# Designing a minibinder against an S-protein homolog

An exposed β-strand poses a twofold chemical problem: its backbone needs hydrogen-bond partners, while its side chains, here a mixture of aromatic, polar and charged groups, each need compatible neighbors. Our target, an S-protein homolog from Solanoideae, presents such a strand. All structures and binding outcomes described here are computed, not measured.

Target sequence: MSSSLKFQLSILVYLFFFLSSFPFYGTSTKFFMPFFNVNVIDELIDPLDMDCAINGITQPRVSLRQSHLHKYSVDVGAQEEATLLCNMTSGPRSGSFLLFKYSRDIPRCEIKDKRCTWNLMPTGLYLFFNSQQNLIFNWTMSS

Starting binder, 64 residues: METFLTPYDDGEFKAELRFEVPKPSPGEPPVMIEVLAEEPPSEAVKRRITKFARRFLRERGAIA

The binder's third strand pairs with the target through the backbones of V31, I33, V35 and A37, while its helix lies against target F31, M33, D75 and A78. Each variant is made from the best design so far, called the template. Residues belong to the binder unless marked as the target's.

1. Grafting G27R and A37S onto the template leaves its predicted grip about the same. Loop residue G27 grazes target K71, whereas arginine finds no lasting partner. On the pairing strand, S37 keeps alanine's backbone bonds and adds a hydrogen bond to target T27, but P40 stops packing there. Neither mutation is kept.

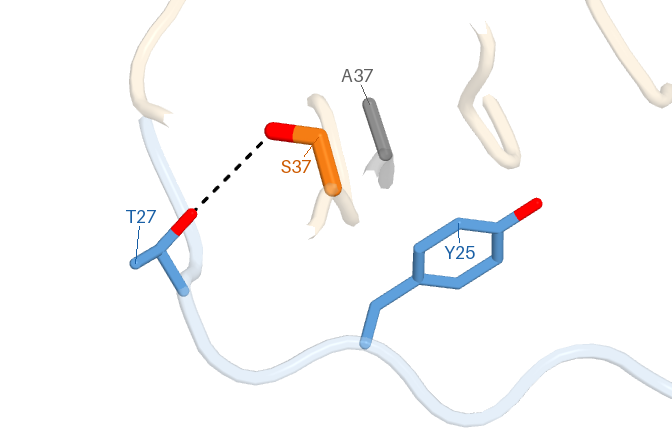
A37S near target Y25 and T27, with the old side chain gray, the new one orange and target residues blue. Each close-up shows one of several predicted models, with close polar atoms joined by dashes; the text goes by what most predictions agree on, which may be fewer bonds.

2. If the binder undergoes E16W and V35S, the complex is expected to form about as readily. On the second strand, tryptophan trades glutamate's contact with target Y25 for target S21, F22 and P23. S35 preserves the backbone bond to target T29, which needs no particular side chain. The template stands.

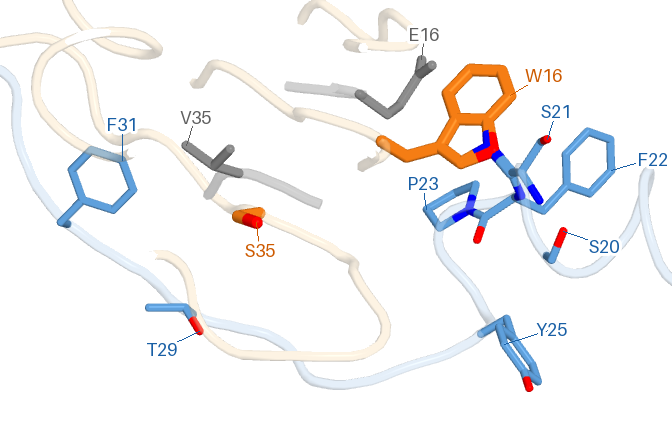
V35S and E16W with target S21, F22, P23, Y25 and T29.

3. Consider E16Y, R18A and A37S. They hardly change predicted binding. Alanine removes a positive charge near target K30, but position 16 loses target Y25 and position 37 loses its backbone bond to target G26. Relieved repulsion may offset these losses. None is retained.

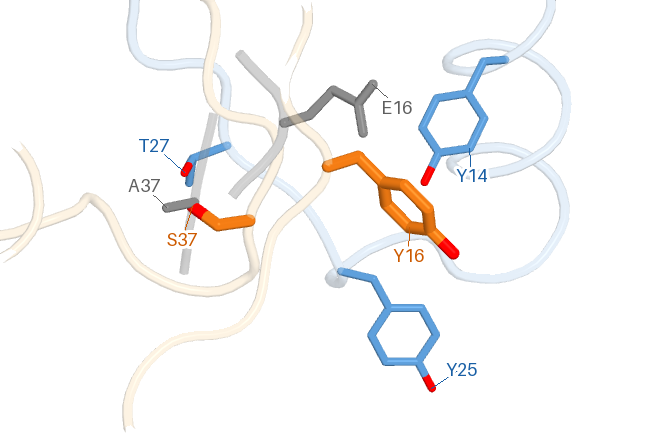
A37S and E16Y with target Y14, Y25 and T27.

4. Grafting E28H and P40H onto the template greatly loosens its predicted grip. Of these loop residues, E28 has no steady contact, while P40 rests on target T27. The variant cannot be placed reliably on the target, so contacts cannot explain the loss. It is discarded.

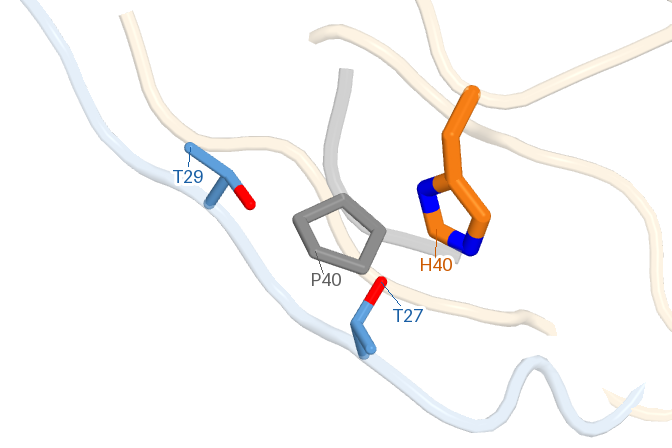
P40H near target T27 and T29, with the variant superimposed on the template's pose.

5. If the binder undergoes P30N and R54S, the complex is predicted to form more readily. In the helix, serine replaces arginine's salt bridge to target D75 with a hydrogen bond and gives up its packing. On the strand, N30 keeps target F32 but releases target F35, which P29 and V31 now contact; P29 also reaches target S73. The binder may settle more comfortably, though either mutation could be responsible. This becomes the template.

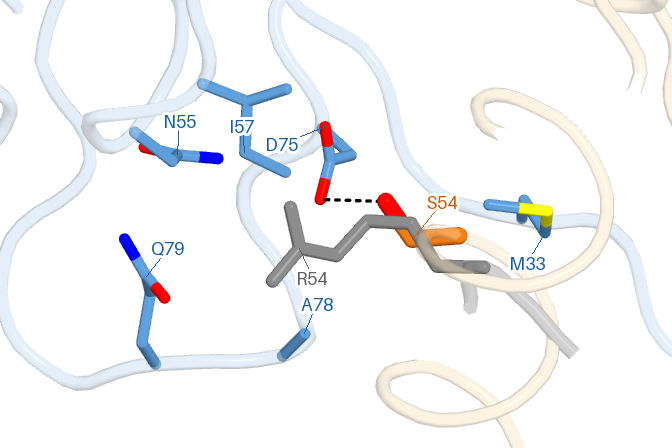
R54S among target M33, D75 and A78.

6. Now take E39D and L57N. They hurt predicted binding severely. Loop position 39 keeps its backbone bond to target T27, and helix position 57 still only brushes target M33, although contacts shift around positions 27–30. Asparagine, being polar and a poor helix former, may unsettle the binder itself. Both are dropped.

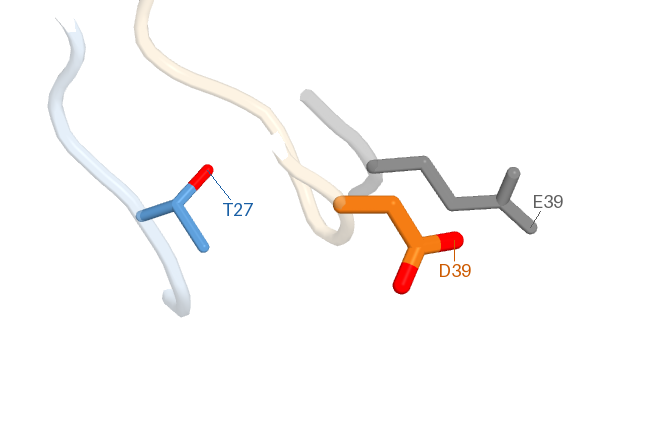
E39D beside target T27.

7. Adding E39Q and P40S leaves the modelled grip essentially unchanged. The loop loses both its backbone bond to target T27 and proline's packing there, retaining only glancing contact. These interactions therefore appear dispensable. The template stays.

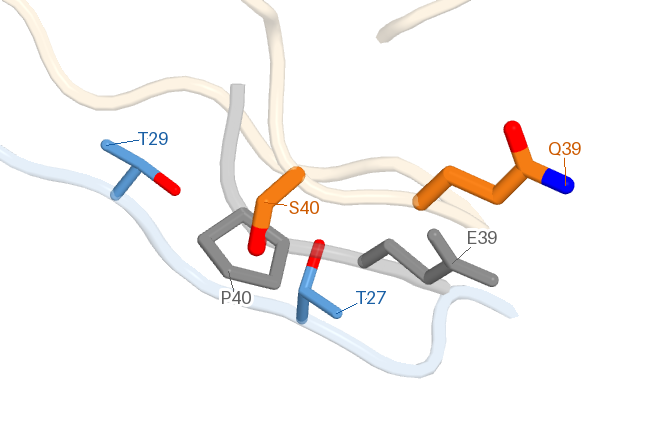
P40S and E39Q near target T27 and T29.

8. With M32N, I33F and E38H, the complex is expected to form far less readily. M32 lies against target K30 and F32, packing that the shorter, polar asparagine loses. F33 keeps isoleucine's partners, and loop position 38 remains marginal. The lost strand packing is a plausible cause, but is not isolated. All three are discarded.

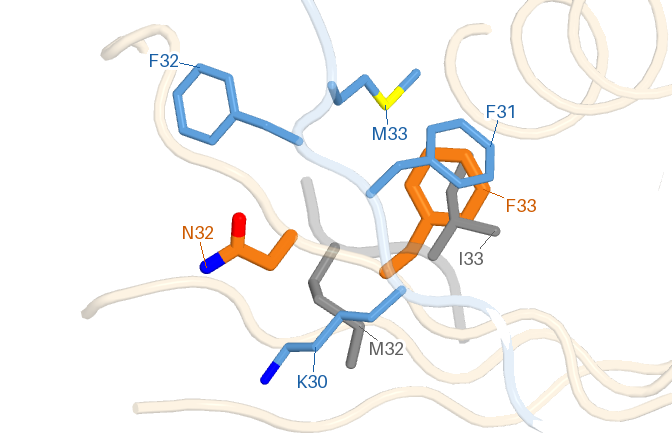
I33F and M32N against target K30, F31, F32 and M33.

9. Consider P29T and M32Y. Predicted binding barely changes. Threonine gives up proline's packing on target F35 and S73, while tyrosine holds target F32 but not target K30. A large side chain covering that aromatic ring may suffice at position 32. Neither is adopted.

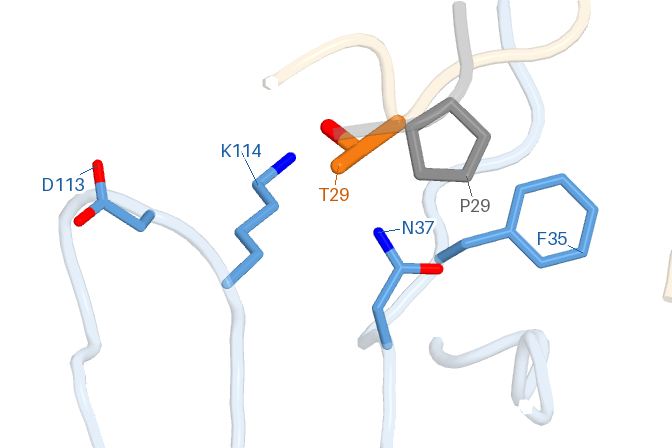
P29T near target F35 and N37, with the old binder superimposed on the new pose.

10. Grafting P29V and S54R onto the template loosens its predicted grip. Valine loses the loop's packing on target F35 and S73. Arginine regains its salt bridge to target D75, so a restored charge pair does not guarantee a better design. The template keeps P29 and S54.

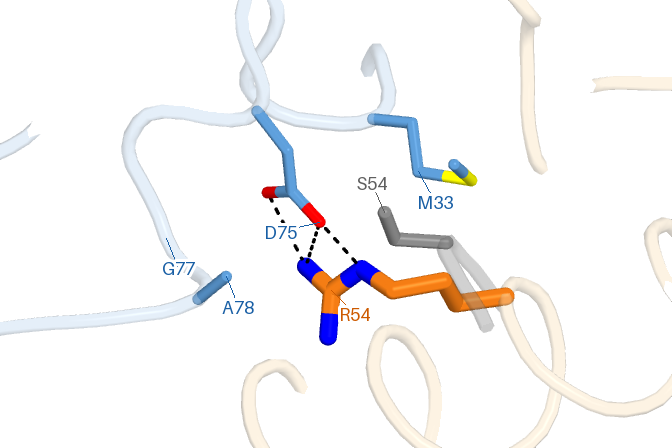
S54R among target M33, D75, G77 and A78.

11. If the binder undergoes I33F, P40N and P41F, the complex is predicted to form less readily. F33 retains target F31 and M33, N40 largely releases target T27, and F41 adds target F31 to proline's contact with target T29. Two new rings may crowd target F31, but the contacts give no clear explanation. None is kept.

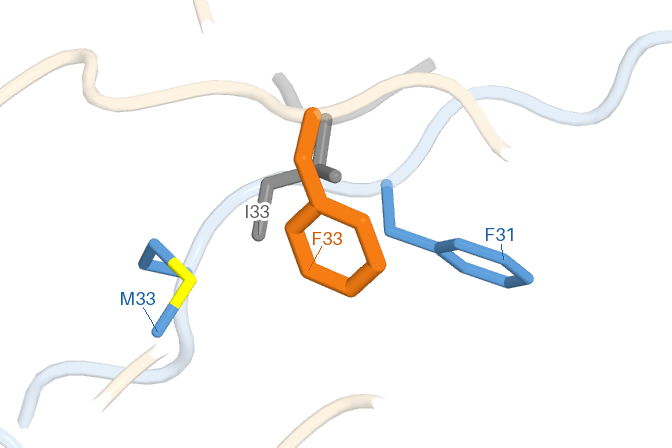
I33F against target F31 and M33.

12. Next come E34S and A37S. They make little difference to predicted binding. S34 still lies against target K30 but loses glutamate's hydrogen bond to target S28, while S37 gains one to target T27 and loses its backbone bond to target G26. These polar exchanges seem tolerated, and the template stands.

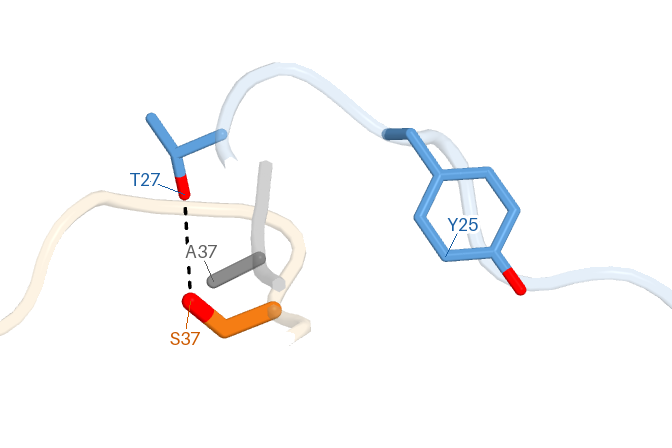
A37S beside target Y25 and T27.

13. Grafting E28Q and T50I onto the template improves its predicted grip. Loop position 28 goes from grazing target F35 to packing against it. In the helix, isoleucine keeps target G77 and exchanges target M33 for target F31 and A78. A fully nonpolar side chain plausibly suits this patch, though the two effects cannot be separated. Both are carried forward.

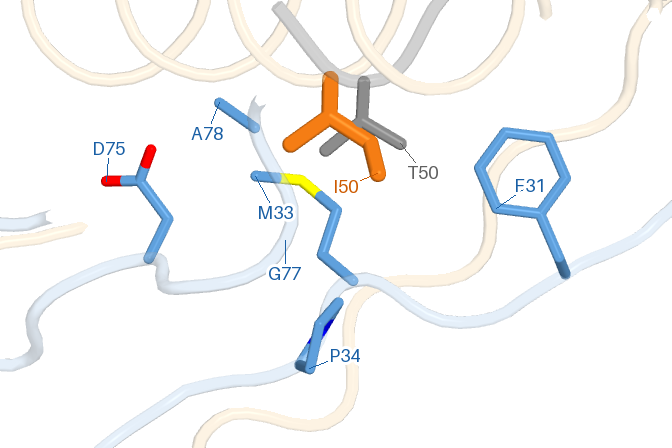
T50I among target F31, M33, G77 and A78.

14. With P29V and E38R, the complex is expected to form less readily. Valine keeps target F35 but loses target S73, and neighboring Q28 also stops packing on target F35. R38, like glutamate, only skims target Y25 and T27. Poorer loop packing may be responsible. Both are dropped.

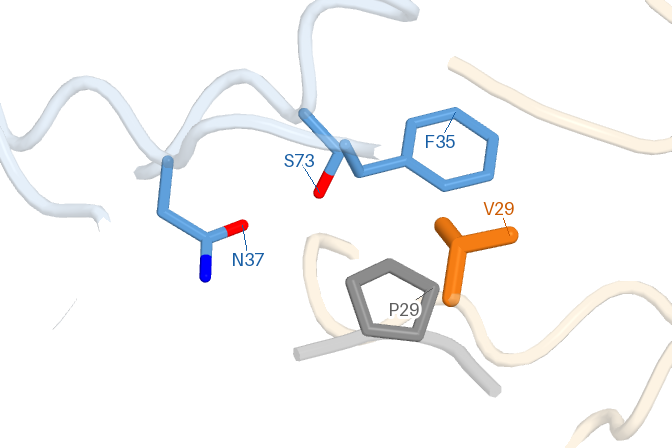
P29V near target F35, N37 and S73.

15. Consider E38Q and R58E. They hurt predicted binding greatly. Position 38 remains peripheral, but helix residue R58 had packed on target I54, bonded to the backbone of target S73 and paired with target D75. Glutamate loses all this and probably repels that aspartate, whose bond to S54 also disappears. The template is retained.

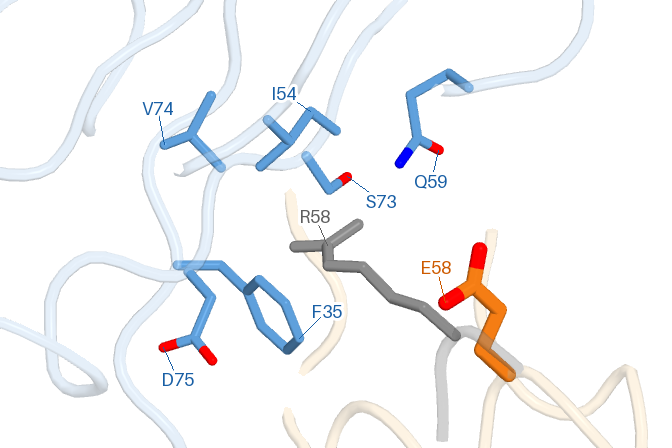
R58E near target I54, S73 and D75.

16. Grafting P22V, Q28E and P29V onto the template greatly improves its predicted grip. E28 moves from target F35 to target K71, a complementary charge. V29 keeps target F35, and both its backbone and that of G27 now bond to target S73. Position 22, on the second strand, makes no steady contact before or after. Removing two prolines may let the loop rearrange; since P29V also appears in two poorer variants, any benefit from it seems to depend on context. All three enter the template.

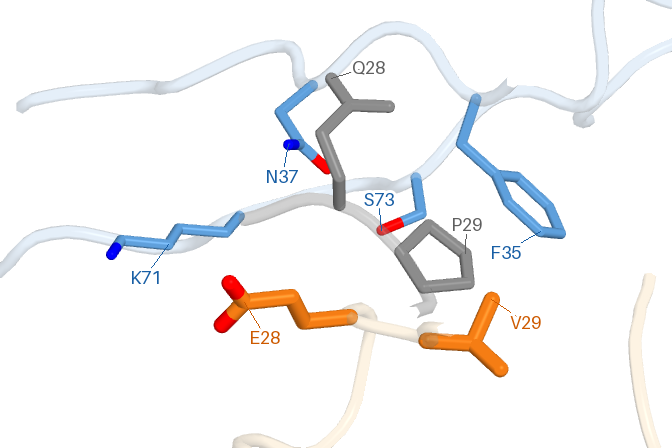
Q28E and P29V near target F35, K71 and S73, with the old binder superimposed on the new pose.

17. If the binder undergoes V31R and I33Y, the complex is predicted to form far less readily. V31 and I33 pair with the target backbone and together cover target F31, M33 and F35. No dependable pose emerges for the variant, but charge and polar bulk probably suit this nonpolar surface poorly. Both are rejected.

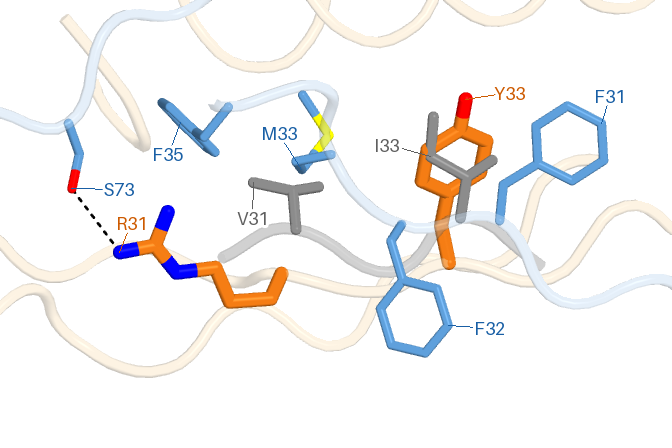
I33Y and V31R with target F31, F32, M33 and F35.

The best design is variant 16, which differs from the start by P22V, P29V, P30N, T50I and R54S. It is predicted to bind far better than the starting binder, with a confidently modelled interface.

Final sequence: METFLTPYDDGEFKAELRFEVVKPSPGEVNVMIEVLAEEPPSEAVKRRIIKFASRFLRERGAIA

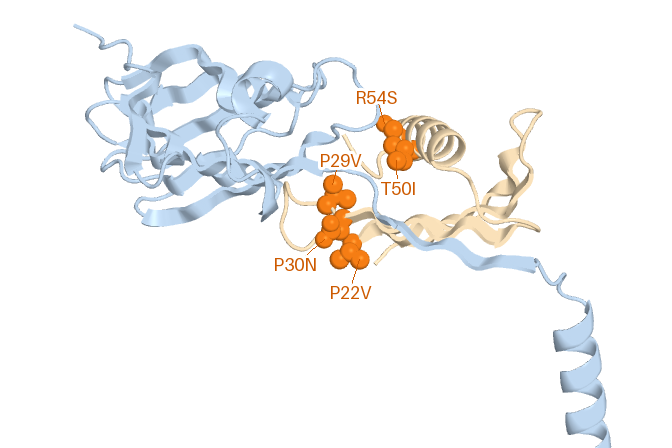
The final complex, with the target pale blue, the binder pale orange and side chains that differ from the start as orange spheres.

The predictions favor a binder that pairs its backbone with the target at positions 31, 33, 35 and 37, with aliphatic side chains at 31 and 33 and a large one at 32 to cover target F32. On the helix, they favor nonpolar I50 against target F31, small polar S54 beside target D75, and arginine at 58. In the loop, they favor E28 near target K71 and backbone bonds to target S73, obtained with valines at 22 and 29. Because mutations come in groups, each preference is an inference. Extra hydrogen bonding at 37 brings no evident gain. The changes to avoid are charge or aromatic bulk at 31 and 33, short polar residues at 32 and 57, and a negative charge at 58.